Editing a helical minibinder against pyruvate phosphate dikinase

The starting design is a 75-residue minibinder of three helices, modelled with its first two lying against a helix at the C-terminal end of the target sequence. The target is pyruvate phosphate dikinase (PpdK) from environmental samples, possibly just one domain of the enzyme. No experiment stands behind the structures or the binding outcomes described here; all are computed predictions.

Target sequence: MVFGNMGNDSATGVVFTRNGQNGIKEIEGEYLLNAQGEDVVAGVRTGKEILMLRKDMSKSYNELSNACKKLERHFREPQDIEFTIEQGKFYLLQTRTAKMSAAALIKTSVDMVKEN

Starting binder: SERRLRRKFERIYREAERLLFEDNDLDFLEEFRRALMELYKRVKDPEIIRIIEEFLIRLLKLMEEYERERRRRRQ

Here is the predicted structure of the unmutated complex.
């Protein structure tokens, strides 16, 4: 466990598989690149928006996107996902059914039944 | 499918019921009702329309039961 961070090939993040306020099918969330000496910030330091991961770690973003699709198919509900990327490899840490607004729940219910 | 949509709406309904009776929180129920009304205005599928109408009626009855229980508990 020497050097607990890997610079640009490491990240930790949280995403919803759909927008939690309006239910639109888009991955929403944030990540932080792991760096030596960087502290975990509880709301003080802003992470990067998840779409920027496509530029920073494109292969890992594709793995995240595929995981979102697989998890939605398995659970049949939008998911709230915690993940890490270490040495360019994606790891799913946790998933749970996303807590969403009532409007988002209705929209995703209709959309996901149609997508079957 | 109609069954899957009904099952998903049932979960939302049960969350609204839980919040209403456990927390006296009407906000989620009202948001659910409003979102159902918005979908109702746009949807054309008769099966989905019938599901929406069912849940709107159930929400009304849920609210009446809540109000009745509040009055009884004041006594």
């Amino acid at each position: 466990m020497v050097f607990g961070n890997m610079g640009n090939d490491s990240a930790t993040g949280v995403v919803f598989t759909r927008n939690g306020q309006n239910g639109i099918k888009e991955i929403e969330g944030e990540y932080l690149l792991n760096a030596q000496g960087e502290d975990v910030v509880a709301g003080v330091r802003t992470g990067k928006e998840i779409l920027m991961l496509r530029k920073d770690m494109s292969k890992s973003y594709n793995e995240l996107s595929n995981a979102c699709k697989k998890l939605e198919r398995h659970f049949r509900e939008p998911q709230d996902i915690e993940f890490t990327i270490e040495q360019g490899k994606f790891y799913l840490l946790q998933t749970r059914t996303a807590k969403m607004s009532a409007a988002a729940l209705i929209k995703t219910s209709v959309d996901m039944v149609k997508e079957n | 499918s109609e069954r899957r949509l009904r099952r998903k709406f049932e979960r939302i309904y049960r969350e609204a019921e839980r919040l209403l009776f456990e927390d006296n929180d009407l906000d989620f129920l009202e948001e659910f009702r409003r979102a159902l009304m918005e979908l109702y205005k746009r949807v054309k599928d008769p099966e989905i329309i019938r599901i929406i109408e069912e849940f709107l009626i159930r929400l009304l009855k849920l609210m009446e039961e809540y109000e009745r229980e509040r009055r009884r508990r004041r006594q």

The target's helix presents a mostly nonpolar face made of Ala102, Ala103, Leu105, Ile106, Ser109, Val110 and Val113. The binder covers it with Leu5, Phe9 and Ile12 from helix 1, and Phe28, Glu31, Phe32, Ala35, Leu36 and Leu39 from helix 2.

Beside this face is a target loop carrying Arg76 and Glu77. The binder's Lys8 and Arg11 form salt bridges with Glu77, and Lys8 also hydrogen-bonds to the backbone of Arg76. The binder's Arg4 lies near the target's Arg76 and hydrogen-bonds to its Asn116. Every edit below is made in the binder, and each variant is compared with the incumbent, the best design up to that point.

1. The binder with Phe32Leu is predicted to be a stronger hit than the starting design. In helix 2, Phe32 touches only the target's Ile106, whereas leucine reaches both Ile106 and Ala102. The binder's Phe9 and Ile12 lose their contacts with Ile106, so the gain probably reflects a better fit, with a smaller, more flexible side chain letting this part of the helix settle against the target. This variant becomes the incumbent.

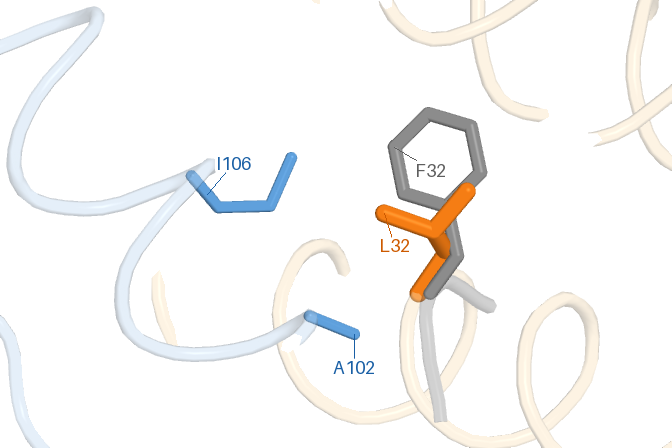
Phe32Leu beside the target's Ala102 and Ile106, with the old side chain in gray, the new one in orange and target residues in blue. Here and below, any dashes link polar atoms that lie close in one sampled model; the discussion ignores those that don't recur across predictions.

2. If the binder undergoes Val43Glu, its complex with the target is expected to form more readily. Val43 sits in the loop after helix 2 and makes no lasting contact with the target. Glutamate there forms a salt bridge with the target's Lys114, at the edge of the nonpolar face. That likely explains the gain, since an idle residue acquires a partner and no existing contact is given up. The edit is carried forward.

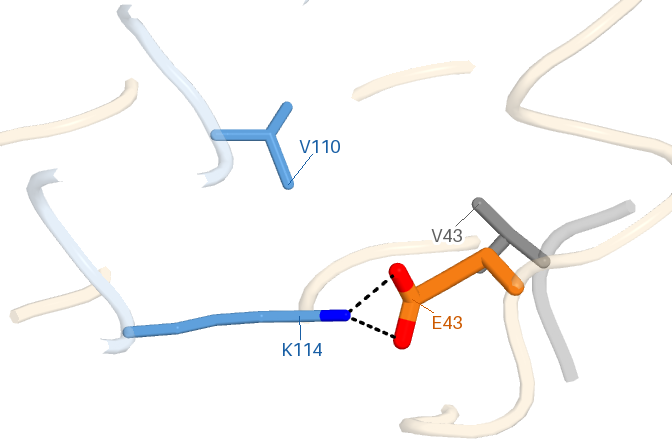
Val43Glu with the target's Val110 and Lys114.

3. Within the binder, the Leu5Phe/Lys8Tyr change greatly decreases predicted affinity. Both positions are in helix 1. Phe5 still meets the target's Val110 and Val113 but loses leucine's contact with Ser109. Tyr8 keeps the hydrogen bond to the Arg76 backbone and lies against Arg76, Ser109 and Val113, but it has no charge to pair with Glu77. Farther away, the binder's Glu43 and Ile48 both lose the target's Lys114, which suggests that the bulky rings shift the binder's seating. The cost cannot be divided between the edits, and neither is kept.

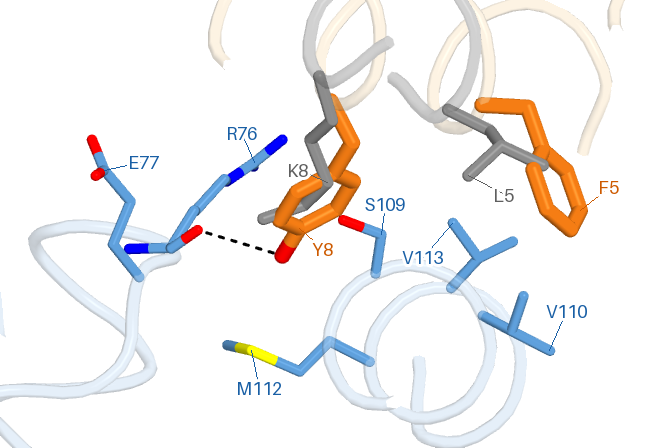
Leu5Phe/Lys8Tyr with the target's Arg76, Glu77, Ser109, Val110, Met112 and Val113.

4. With Arg4Glu/Glu31Asp, the binder is a stronger predicted hit than the incumbent. Arg4, in helix 1, places a positive charge close to the target's Arg76. Glutamate turns that repulsion into a salt bridge while staying in contact with Val113. In helix 2, residue 31 only grazes the target's Ala102, whether it is glutamate or aspartate. The charge reversal is the more obvious explanation, but the edits arrive together and the gain belongs to the pair. Both pass into the new incumbent.

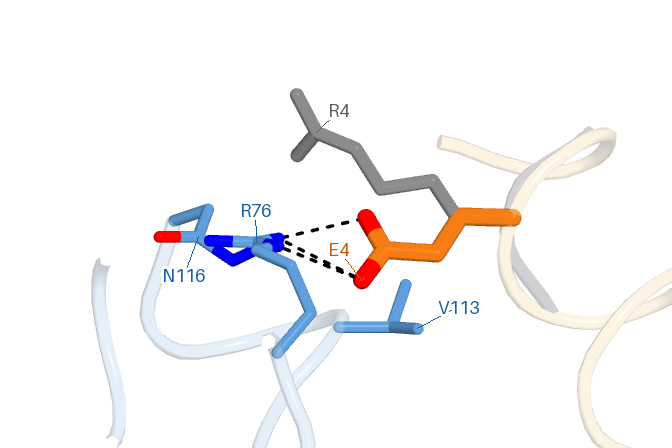
Arg4Glu with the target's Arg76, Val113 and Asn116.

5. If the binder undergoes Phe28Lys, the complex is predicted to form much less readily. The ring of Phe28, in helix 2, covers the target's Ala102 and Leu105 at one end of the nonpolar face. Lysine makes no steady contact with the target, and a new contact between the binder's Leu39 and the target's Ile106 does not make up for it. A flexible, charged side chain presumably prefers solvent and leaves this patch exposed. Phe28 stays.

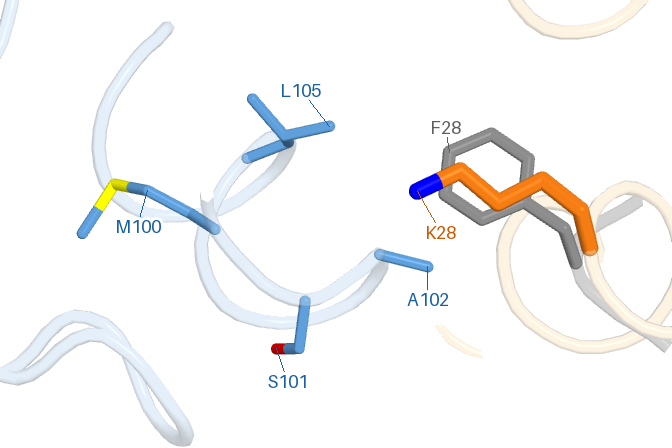
Phe28Lys with the target's Met100, Ser101, Ala102 and Leu105.

6. The Leu32Asn change sharply decreases the binder's computed affinity. Asparagine is close to leucine in size and still touches the target's Ala102 and Ile106. Elsewhere there are small rearrangements, including the binder's Lys8 coming away from the target's Val113. The likely problem is chemical: an amide pays to shed its water, and these nonpolar side chains offer no hydrogen bonds in return. Leucine is retained.

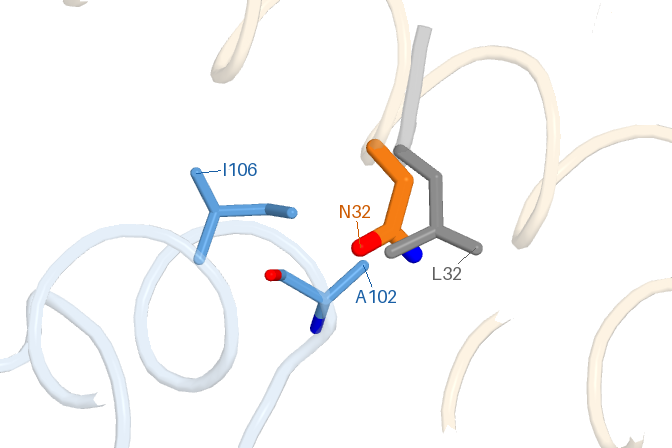
Leu32Asn with the target's Ala102 and Ile106.

7. The binder with Phe28Tyr is predicted to be a comparable hit to the incumbent. Tyrosine keeps a ring against the target's Ala102, although the contact with Leu105 lapses. Taken with the lysine variant, this suggests that ring coverage near Ala102 matters more than the particular contact with Leu105, and that an added hydroxyl can be accommodated. With no clear gain, the incumbent keeps phenylalanine.

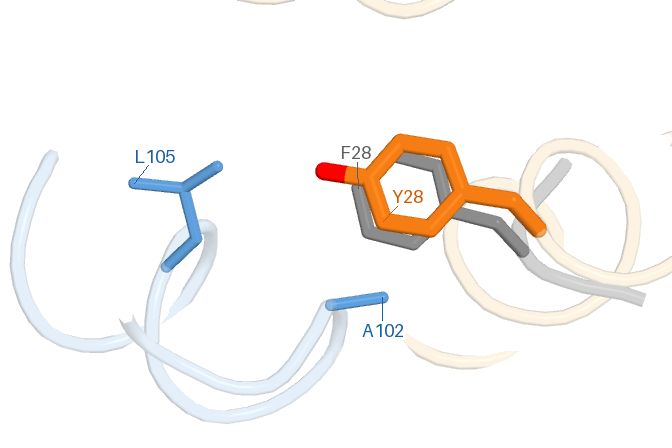
Phe28Tyr with the target's Ala102 and Leu105.

8. If the binder undergoes Leu39Val, the complex is expected to form about as readily. Leu39, late in helix 2, rests against the target's Val110. The shorter valine keeps that contact and also touches Ile106. Either aliphatic side chain appears to cover this spot adequately, and the edit is not adopted.

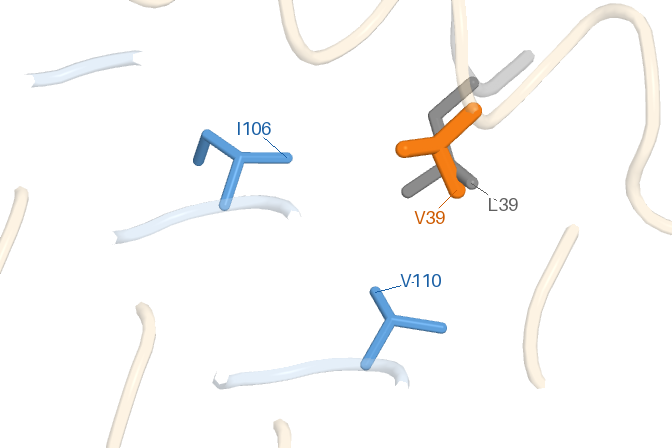
Leu39Val with the target's Ile106 and Val110.

9. Within the binder, Arg74His leaves predicted affinity essentially unaltered. The position is at the end of helix 3, and neither arginine nor histidine makes a persistent contact with the target. Removing a positive charge so far from the interface seems to matter little. The incumbent stands.

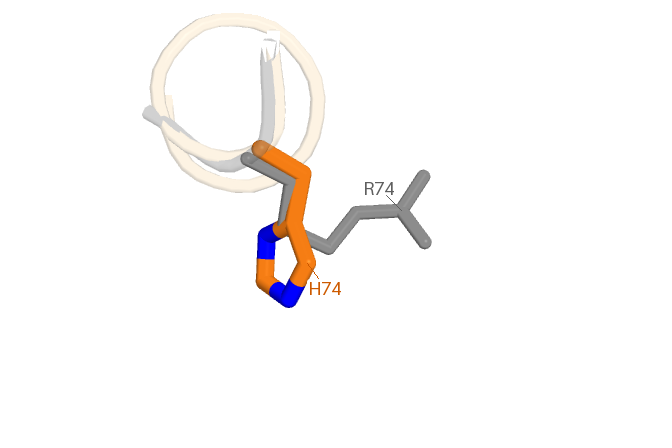
Arg74His, with no target residue near enough to be drawn.

10. The binder with Lys8Glu is a far weaker predicted hit than the incumbent. Lysine uses its whole length here: the hydrocarbon stem lies along the target's Ser109 and Val113, while the amino group is placed to pair with Glu77 and hydrogen-bond to the Arg76 backbone. Glutamate loses all of this and puts a negative charge next to Glu77. The target's loop carries both charges, so an acid can pair with it from binder position 4 yet be repelled one helical turn away. Lys8 is kept.

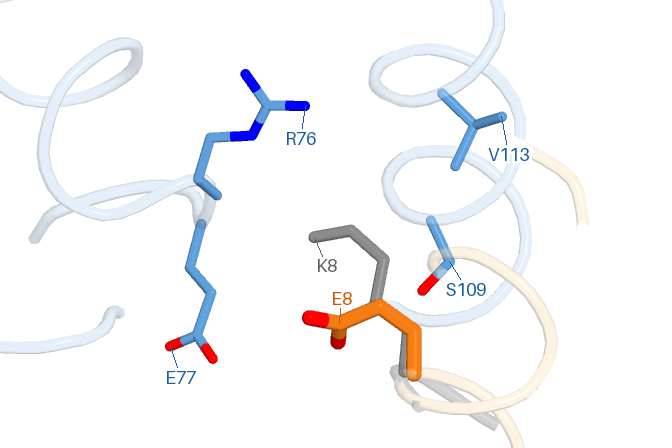
Lys8Glu with the target's Arg76, Glu77, Ser109 and Val113.

11. If the binder undergoes Leu32Phe, the complex is predicted to form less readily. This restores the starting residue in the newer background. The ring again touches the target's Ile106 without reaching Ala102, and although the binder's Phe9 picks up Ile106 and Val110, that does not compensate. The result agrees with the first variant and supports a preference for leucine's shape. Leu32 remains.

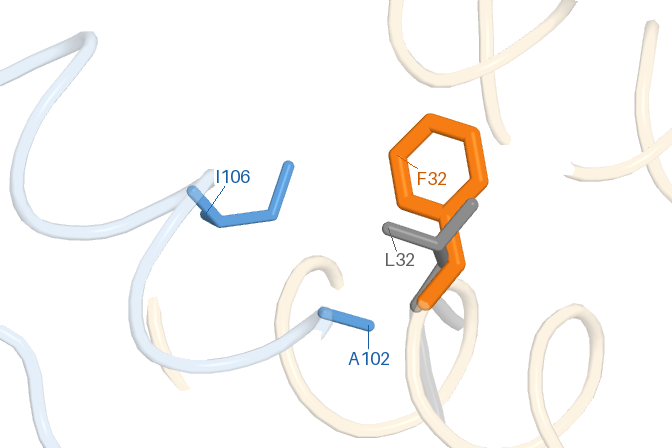
Leu32Phe with the target's Ala102 and Ile106.

12. The Leu39Ile change does not appreciably alter computed affinity. Like valine, isoleucine keeps the contact with the target's Val110 and adds Ile106. Leucine, valine and isoleucine all fare alike, so this position seems insensitive to branching and to modest changes in size. The incumbent keeps leucine.

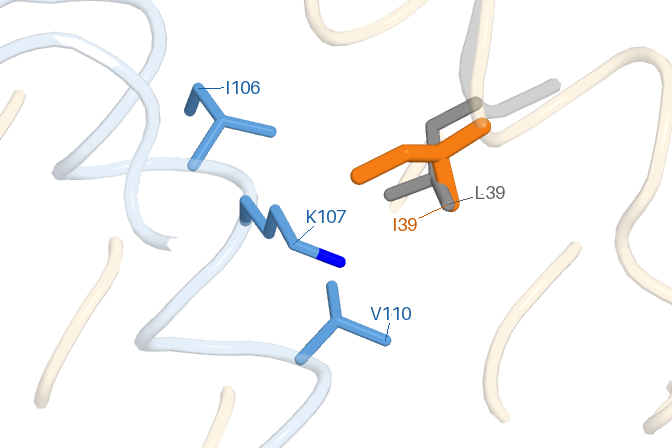
Leu39Ile with the target's Ile106, Lys107 and Val110.

13. With Asp31Ile, the binder is predicted to be a weaker hit than the incumbent. Aspartate only brushes the target's Ala102, whereas isoleucine sits against both Ala102 and Ala103, and the binder's Leu39 gains Ile106. These added contacts do not explain the decline. One possibility is that this position on the rim of the interface is exposed enough to suit a charged side chain better. Asp31 stays.

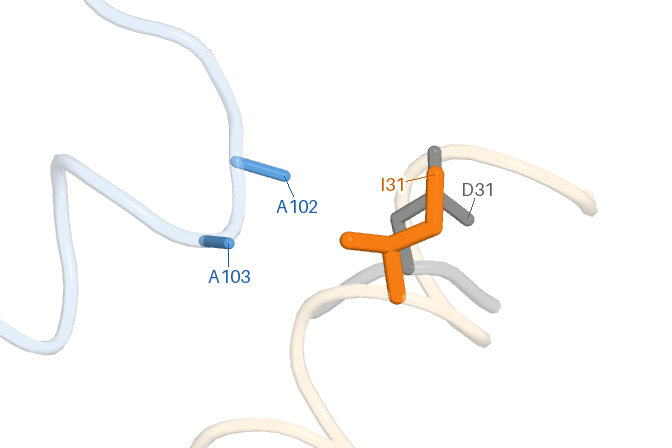
Asp31Ile with the target's Ala102 and Ala103.

14. If the binder undergoes Lys8Leu, the complex is expected to form far less readily. Leucine touches the target's Glu77 and Ser109, but the salt bridge, the backbone hydrogen bond and the contact with Val113 are gone. Since leucine is uncharged, the large loss seen with glutamate is unlikely to be repulsion alone. Tyrosine, glutamate and leucine all give up the pairing with Glu77, which points to the positive charge as important, though tyrosine came with another edit. The incumbent is unchanged.

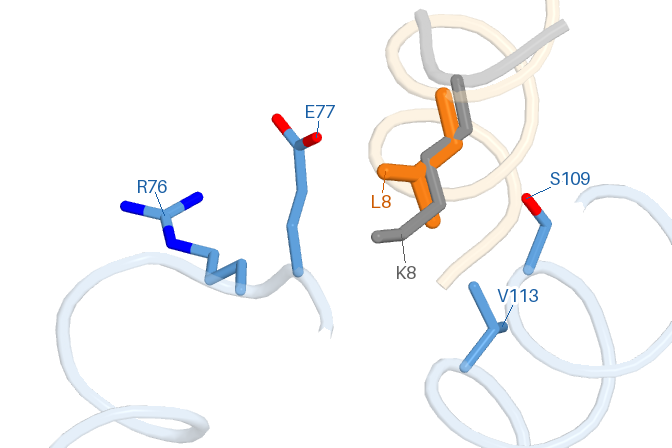
Lys8Leu with the target's Arg76, Glu77, Ser109 and Val113.

15. Within the binder, the Leu5Asp change greatly decreases predicted affinity. Leu5 normally nestles among the target's Ser109, Val110 and Val113. With aspartate, the complex cannot be modelled reliably, so no new contacts can be described. Presumably a short, charged side chain both removes the hydrophobic contact and is costly to bury against the valines. Leu5 is retained.

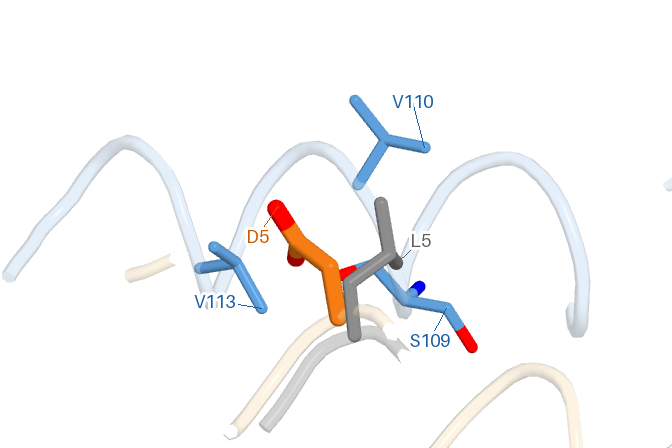
Leu5Asp, laid onto the earlier design's pose, with the target's Ser109, Val110 and Val113.

16. The binder with Phe55Leu is a comparable hit to the incumbent in the prediction. This helix 3 residue makes only glancing contact with the target's Ile106, as either phenylalanine or leucine. The ring apparently adds little to the interface that leucine cannot supply. The edit is not carried forward.

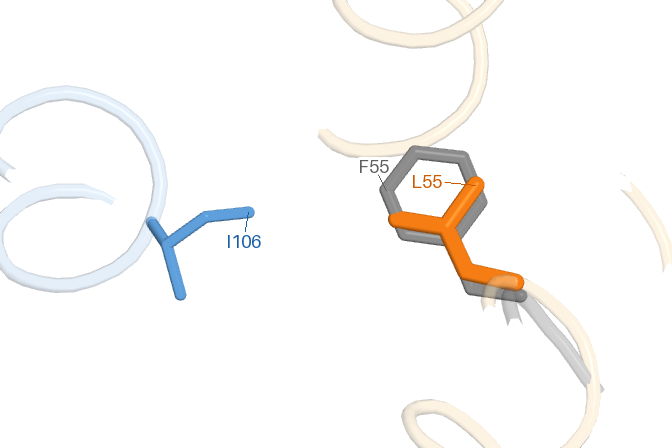
Phe55Leu with the target's Ile106.

The best design overall is the incumbent established by variant 4, which carries Arg4Glu/Glu31Asp/Phe32Leu/Val43Glu. It is predicted to bind far better than the starting design, and its interface is modelled with confidence.

Final binder: SERELRRKFERIYREAERLLFEDNDLDFLEDLRRALMELYKREKDPEIIRIIEEFLIRLLKLMEEYERERRRRRQ

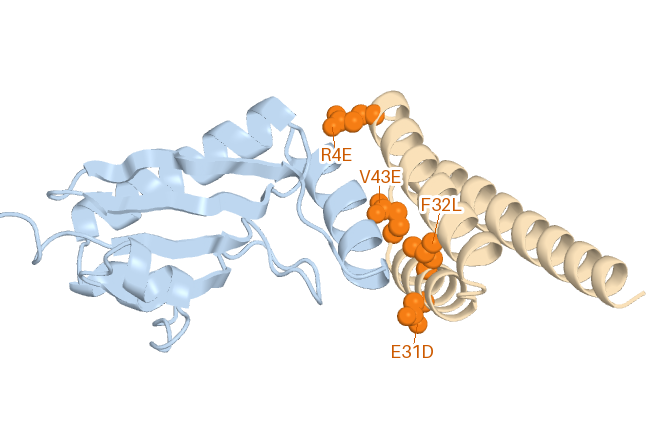
The whole final complex, with the target in pale blue, the binder in pale orange and the side chains that differ from the start as orange spheres.

The predictions favor a binder that covers the target's nonpolar helix face with well-fitted hydrophobic side chains. Binder position 5 is well served by leucine against the target's Ser109, Val110 and Val113. Position 32 prefers leucine over Ala102 and Ile106, and position 28 suits an aromatic ring, phenylalanine or tyrosine, near Ala102. Position 39 accepts leucine, valine or isoleucine against Val110. The binder's Ile12, Ala35, Leu36 and Ile48 complete the cover, though none is varied here.

Around that core, the predictions favor charges matched to individual target residues. Lysine at binder position 8 pairs with Glu77 and hydrogen-bonds to the Arg76 backbone, with the binder's Arg11 also reaching Glu77. Glutamate at 43 pairs with the target's Lys114. Glutamate at 4 pairs with its Arg76, and is favored in combination with aspartate at 31.

The changes to avoid, on these predictions, are replacing Lys8, putting charged or amide side chains at 5, 28 or 32, and adding bulk with phenylalanine at 32 or rings at 5 and 8 together. Extra hydrophobic contact is no guarantee of improvement, as isoleucine at 31 shows, and the edits tried at 55 and 74, at or beyond the margin of the interface, make little predicted difference.